Side-chain choices in a minibinder against a NifU C-terminal domain protein

Our target is a NIF system FeS cluster assembly NifU C-terminal domain-containing protein from candidate-phyla bacteria, and this sequence may be one domain of it: MEQQTKEKFIEEIERVLQVVREGLAMHGGNVELVDCEADTGKVSLRLQGACVGCPMSEMTFKAGIEEALFEMVPSVKEVIQVD

We begin with this 94-residue minibinder: SAERRRREAELRILIRIDIIEFVDELIEDGDARLAEEILRLFDEVKKISPEGMRRLGVLMREISRRLAAGEMSRGEKRRKGEEALRLLREIEAQ

Backbone model:
């Protein structure tokens, strides 16, 4: 994988996540980009704070973040939540 | 335009976050059917007008602020959930 390609991929993902973090902050939550694979479009995220530990919330957050990333960063193909 | 589409996507993320937190409160209160309908309808409305997005955003921000402050009884949460659902149905009809 080219370093410039991964750096651009990360920048695009982080731009979306910054909006997500702004929304999560009111609720005591946060999100971290753990890893990404530009070649496959796989993105690994860690949810933090008040949004952790509720299965329905975690599934819904993952789906919502995934939808946003698919719309705003077309090279994203899969979002994985990690612990 | 691409800028408008990006702004709309960002607003949708913010509203979804507020909805998720509110829905969790409704489920904890025993109002799971209302919670599920709100999420379902929000996910089904693919295109929300700028005014619909603004109205939904204002409502959800108010709900989130009051939840964070501990200001809502179970009955008030249910009434606000019903208000959110009515707005979503109005948006869907557009």

The site lies mainly on two helical stretches of the target. One carries Val19, Val20, Gly23, Leu24, Met26 and His27. The other runs from Ser57 through Thr60, Phe61, Gly64 and Ala68 to Met72, with the acidic Glu67 and Glu71 alongside. The binder lays its first helix along this largely nonpolar surface, and its third helix reaches the target's Met26.

Every structure and binding effect here is predicted by computer, and none is measured in a laboratory. All mutations are in the binder, and each design is built on the best design so far and compared with it.

1. We start with D24S in the binder's first helix, where Asp24 makes a hydrogen bond to the target's Ser57. The mutation is predicted to stabilize the complex, so we carry it forward. The new serine only grazes Ser57 in this model, and the contacts alone don't explain the gain. Perhaps a small neutral group costs less to pull away from water than a carboxylate does.

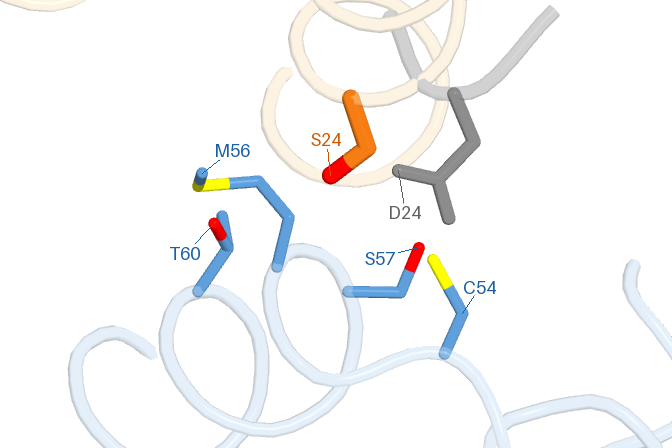
D24S near the target's Met56, Ser57 and Thr60, with the old side chain in gray, the new one in orange and target residues in blue. These views use one predicted model apiece and draw its polar contacts as dashes; the text counts only contacts that most of the models share.

2. Now we add E21Y and D43R together. Glu21, in the binder's first helix, rests against the target's His27, while Asp43, in its second, has no lasting contact with the target. The pair is predicted to stabilize the complex, and both mutations stay. The tyrosine spans the target's Leu24, His27 and Phe61, and the arginine forms a salt bridge with its Glu67, although a few contacts disappear, including the hydrogen bond from binder Asp18 to target His27. An aromatic ring suits that patch and a positive charge suits the glutamate, so either or both could be responsible.

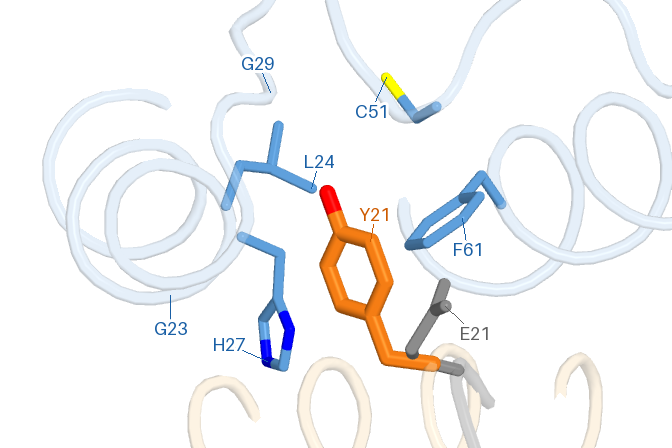
E21Y among target residues including Leu24, His27 and Phe61.

3. What happens with I17S? The binder's Ile17 sits in the middle of the first helix, against the target's Gly23, Leu24 and Phe61. Serine is predicted to destabilize the complex strongly, and we keep isoleucine. Only the glycine contact survives, and binder Tyr21 also loses target Leu24. A small polar side chain probably leaves a gap in the hydrophobic center of the interface.

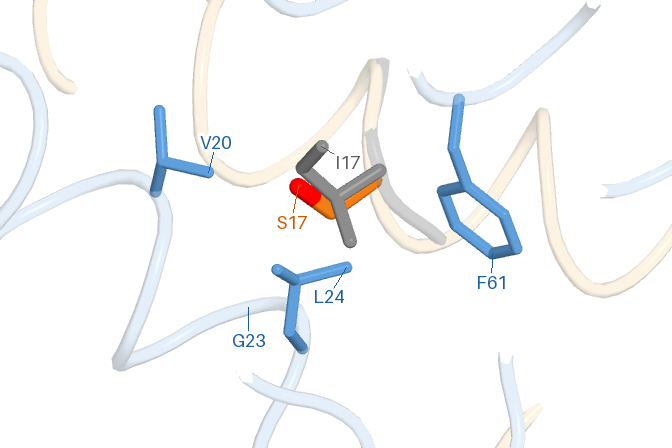
I17S with the target's Val20, Gly23, Leu24 and Phe61.

4. One helical turn earlier comes I13M, replacing an isoleucine that touches the target's Val19, Val20, Ala68 and Met72. The prediction is a large destabilization, so the mutation is dropped. Methionine keeps the first three partners but loses Met72, and the salt bridge from binder Arg43 to target Glu67 goes too, despite some new contacts elsewhere. Both side chains are hydrophobic, which suggests that shape matters: compact, branched isoleucine may fit where a long, flexible chain does not.

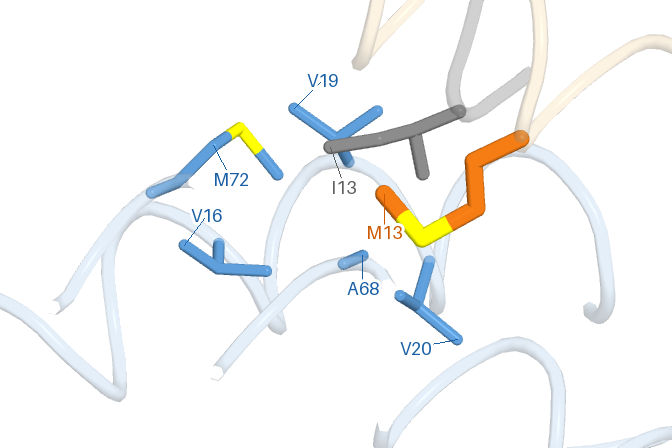
I13M beside the target's Val19, Val20, Ala68 and Met72.

5. With E28D we shorten an acidic side chain near the end of the binder's first helix, one with no regular partner on the target. Predicted stability is about the same, and Glu28 stays. Aspartate finds no partner either, so presumably the interface sees little difference.

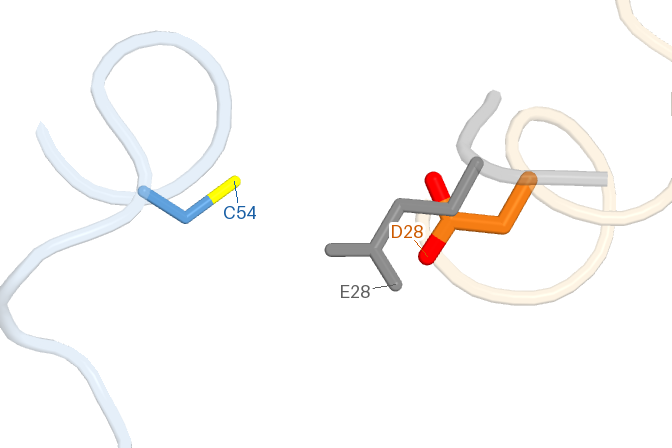
E28D with the target's Cys54.

6. This design combines Y21W and L39N. The binder's Tyr21 lies against the target's Leu24, His27 and Phe61, and Leu39, in the binder's second helix, just brushes the target's Thr60. Together they leave predicted stability essentially unchanged, and we take neither. Tryptophan keeps the tyrosine's partners and reaches the target's loop residues Ala50 and Cys51, while asparagine makes no lasting contact. There seems to be room for a larger ring, although a gain from one mutation could be hiding a loss from the other.

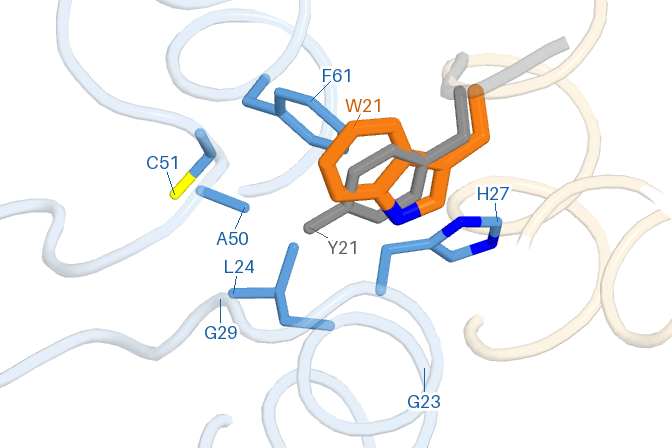
Y21W with target residues including Leu24, His27, Ala50, Cys51 and Phe61.

7. Next are Y21D and I27A, both in the first helix. The tyrosine covers the same three target residues, and the binder's Ile27 has no persistent contact at this point. The combination is predicted to destabilize the complex, so we set it aside. Aspartate hydrogen-bonds to the target's His27 and still touches its Phe61, but loses its Leu24, and alanine contacts nothing on the target. Trading a ring for a charge beside nonpolar residues is a plausible cost, though the alanine may contribute.

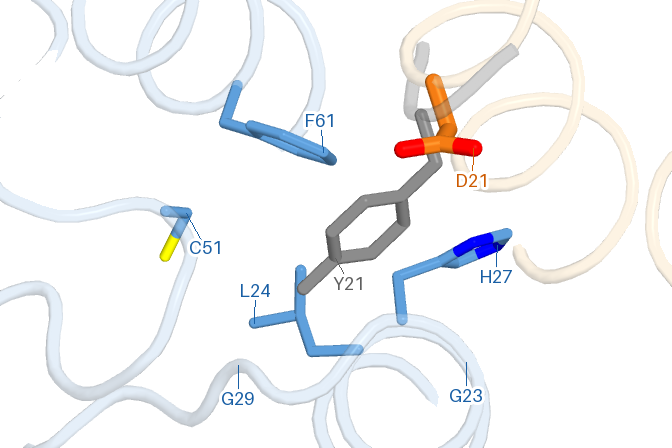
Y21D beside the target's Leu24, His27 and Phe61.

8. We return to the binder's Glu28, still without a target partner, and make E28L. The complex is predicted to be about as stable as before, and we keep glutamate. Leucine doesn't engage the target either. With acidic and hydrophobic residues faring alike, this position probably lies outside the working interface.

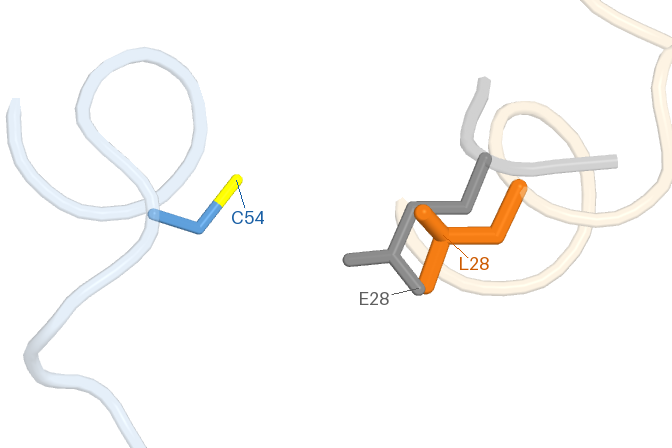
E28L with the target's Cys54.

9. Consider F22L, which replaces a first-helix phenylalanine that has no sustained contact with the target. It is predicted to stabilize the complex, and joins D24S, E21Y and D43R in the best design so far. Leucine also stays clear of the target, but contacts shift elsewhere: the binder's Ile17, Arg65 and Ala68 pick up the target's Val20, Met26 and His27, respectively, while binder Leu14 loses target Val19. The effect looks indirect, with the smaller side chain perhaps letting the first and third helices settle differently against the site.

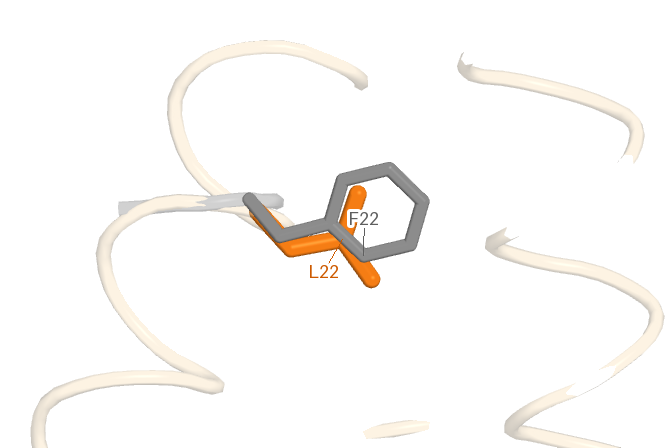
F22L in the binder, with no target residue near enough to draw.

10. D31E lengthens an acidic residue in the loop after the binder's first helix, out of contact with the target. We see no real change in predicted stability, so Asp31 remains. Glutamate keeps the same charge and is also out of reach, which probably accounts for that.

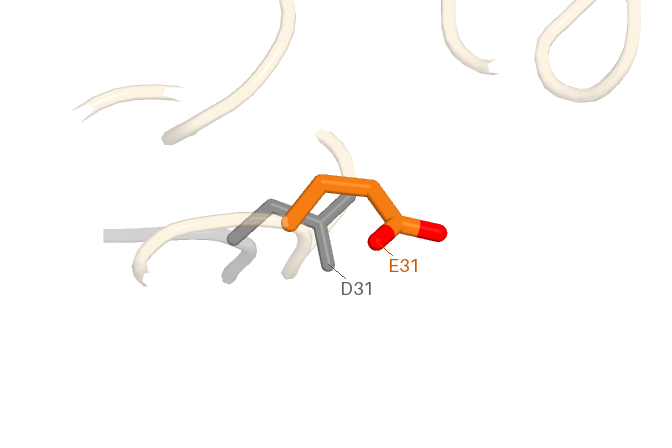
D31E, with no target residue close enough to show.

11. Moving to the binder's third helix, we try R61V, where the arginine leans on the target's Met26. Valine is predicted to destabilize the complex and is not retained. It makes no lasting target contact, although binder Leu14 regains target Val19. Remember that arginine has a long hydrocarbon stem as well as a charge, and that length probably lets it reach the methionine.

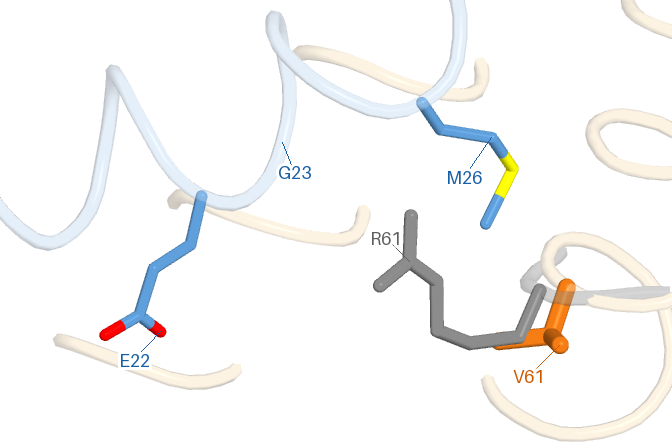
R61V near the target's Glu22, Gly23 and Met26.

12. In the best design so far, the binder's Ser24 now hydrogen-bonds to the target's Ser57, and we make S24H. The predicted effect is neutral, so serine stays. Histidine bonds to the same partner, suggesting that this position accepts neutral polar groups of quite different sizes.

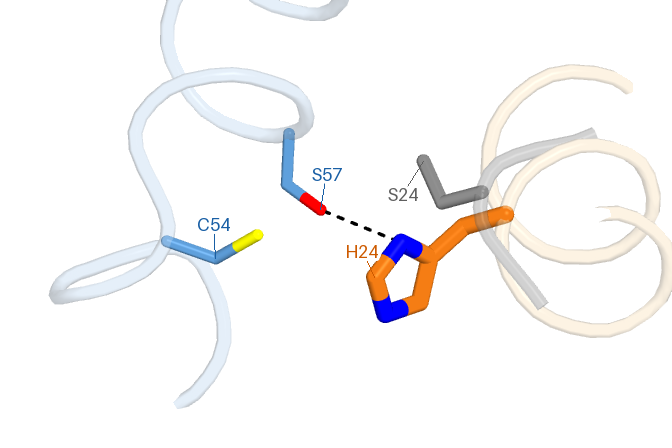
S24H with the target's Cys54 and Ser57.

13. K47Y puts an aromatic ring in the loop after the binder's second helix, where lysine has no target partner. Computed stability hardly moves, and we stay with lysine. The tyrosine is apparently too far from the target to find anything to lie against.

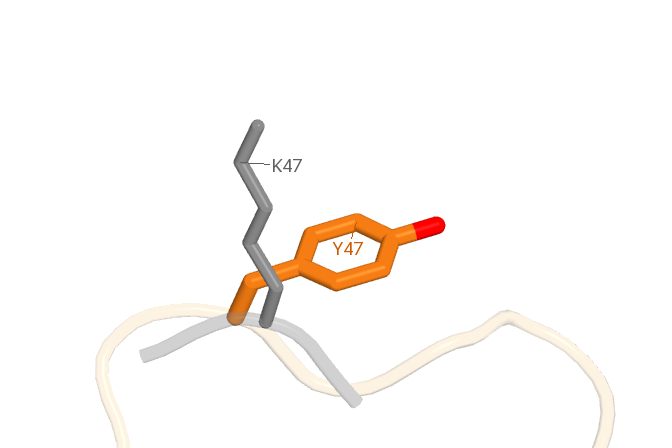
K47Y, with no target residue near enough to appear.

14. Now we exchange two isoleucines for their isomer, with I13L and I17L. The binder's Ile13 currently touches the target's Val19, Ala68 and Met72, and binder Ile17 touches the target's Val20, Gly23, Leu24 and Phe61. The double mutation is predicted to destabilize the complex, and both isoleucines remain. Binder Leu13 trades target Met72 for Val20, and binder Leu17 keeps only target Val20. The binder's Arg43 salt bridge and Arg61 contact are lost as well. Since size is unchanged, the position of the branch probably matters, at one site or both.

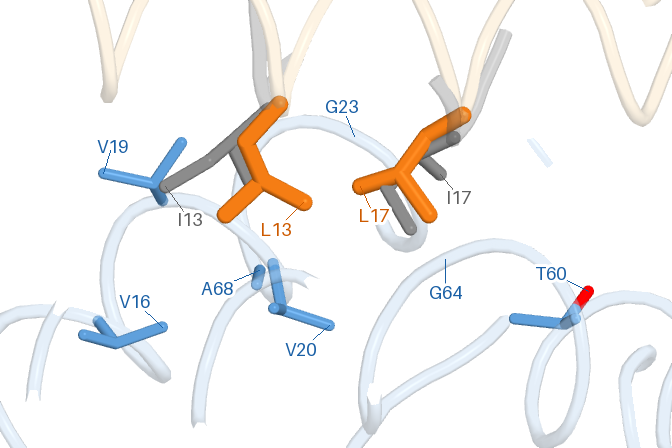
I13L and I17L with target residues including Val19, Val20, Gly23 and Ala68.

15. The same exchange a turn further along is I20L, where the binder's isoleucine sits on the target's Thr60 and Phe61. Predicted stability stays level, and we retain isoleucine. Leucine holds both contacts, although the hydrogen bond from binder Ser24 to target Ser57 drops out. This patch appears to accept either shape.

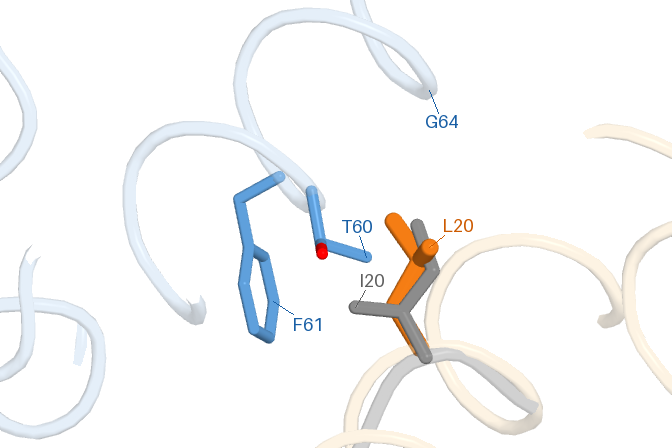
I20L against the target's Thr60, Phe61 and Gly64.

16. A68M enlarges the binder's own Ala68, a third-helix residue that lies against the target's Met26 and His27. This is predicted to destabilize the complex, so alanine stays. The new side chain touches only His27, and binder Arg65 also loses target Met26, though a few contacts appear elsewhere. A small residue may be what allows this helix to sit close to the target.

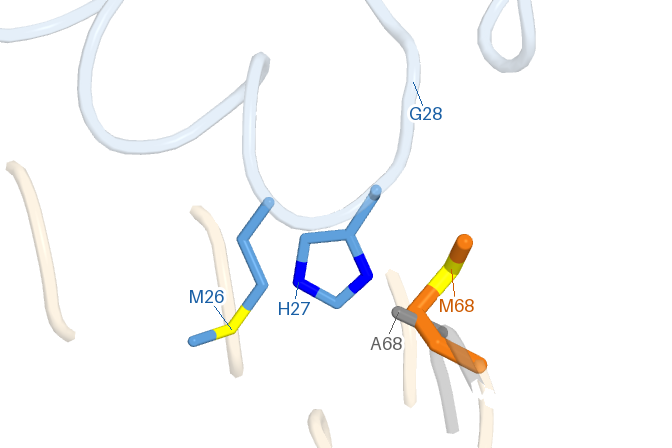
A68M beside the target's Met26, His27 and Gly28.

17. Here we pair R6E with S64V. Arg6, early in the binder's first helix, lies against the target's Arg15 despite their like charges, and Ser64, in the binder's third helix, hydrogen-bonds to the target's His27. The pair is predicted to destabilize the complex greatly, and we discard it. Glutamate forms no salt bridge with that arginine, or any other lasting target contact. Valine touches the target's Met26 and His27, but its side chain cannot hydrogen-bond, and the binder's Ser24 and Arg65 lose their contacts too. Any of these losses could matter, and we can't divide the cost between the mutations.

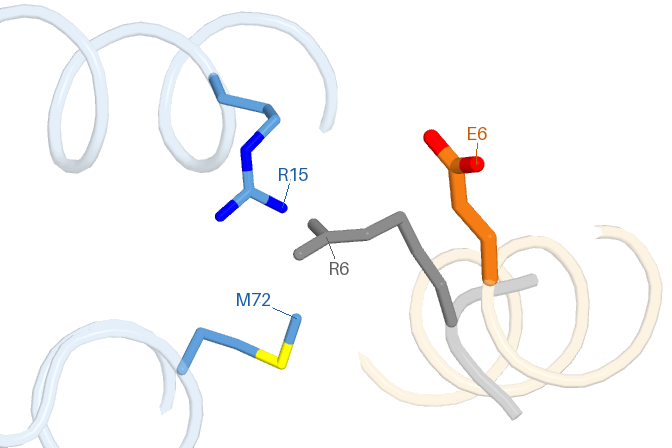
R6E with the target's Arg15 and Met72.

18. We take I17L by itself, again replacing the isoleucine that meets the target's Val20, Gly23, Leu24 and Phe61. The single mutation is predicted to destabilize the complex, and we leave it behind. Leucine keeps the target's Val20 and Gly23 and adds its Gly64, but gives up Leu24 and Phe61. Serine loses those same two partners, so isoleucine's advantage probably lies in reaching these large nonpolar side chains.

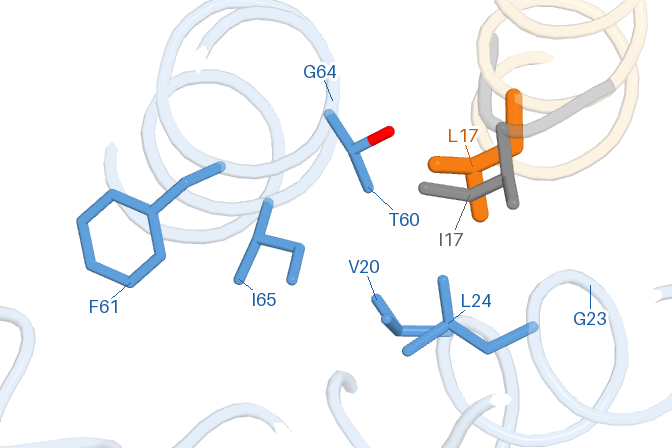
I17L among the target's Val20, Gly23, Leu24, Phe61 and Gly64.

19. This design carries E10W and R61T. Glu10, in the binder's first helix, touches the target's Val19, and binder Arg61 rests on the target's Met26. A large destabilization is predicted, and neither mutation is kept. Tryptophan spreads across the target's Arg15, Val16, Val19 and Met72, but threonine has no target partner and binder Arg65 also comes off Met26. Shortening the arginine probably costs something, as it does with valine, and we can't tell whether the tryptophan helps or hurts.

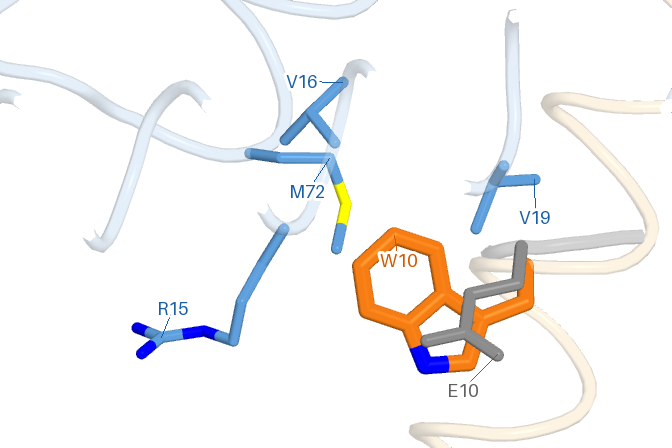
E10W with the target's Arg15, Val16, Val19 and Met72.

The best design overall is therefore design 9, carrying E21Y, F22L, D24S and D43R. Its complex is predicted to be far more stable than the starting one, and its interface is modelled with confidence. Here is its sequence: SAERRRREAELRILIRIDIIYLVSELIEDGDARLAEEILRLFREVKKISPEGMRRLGVLMREISRRLAAGEMSRGEKRRKGEEALRLLREIEAQ

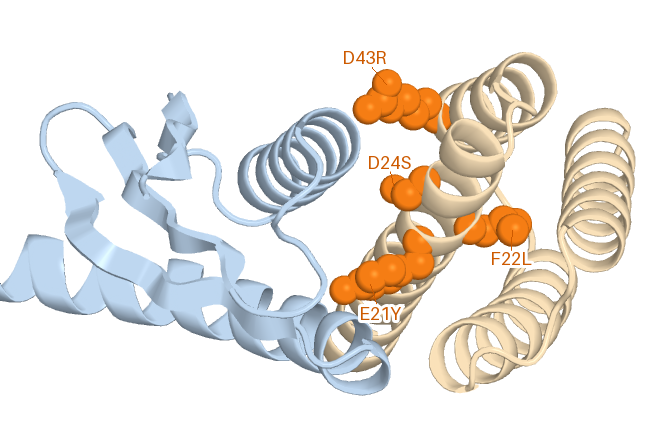
The whole final complex, with the target in pale blue, the binder in pale orange and the side chains that differ from the start as orange spheres.

So what does this target want? At the center, the predictions favor a closely fitted nonpolar stripe on the binder's first helix. Binder Ile13 meets the target's Val19, Ala68 and Met72, and binder Ile17 meets its Val20, Gly23, Leu24 and Phe61. Binder position 20 takes isoleucine or leucine, and an aromatic ring at position 21 covers the target's Leu24, His27 and Phe61.

Around that stripe, they favor a neutral polar residue at binder position 24, facing the target's Ser57, and positive charge toward the target's Glu67 and Glu71. Binder Arg16 pairs with both glutamates and binder Arg43 with the first, though Arg16 is never varied and the benefit of Arg43 cannot be separated from that of Tyr21. On the binder's third helix, long Arg61 and small Ala68 suit the target's Met26, and Ser64 supplies a hydrogen bond to the target's His27. Away from the contact surface, leucine is preferred to phenylalanine at binder position 22.

The predictions argue against shrinking or reshaping the binder's Ile13 and Ile17, shortening its Arg61 or enlarging its Ala68. On the weaker evidence of paired mutations, they also disfavor acidic residues at binder positions 6 and 21 and valine at 64. Extra contacts from a bulky side chain don't guarantee a predicted gain, so we judge each mutation by what happens across the whole interface.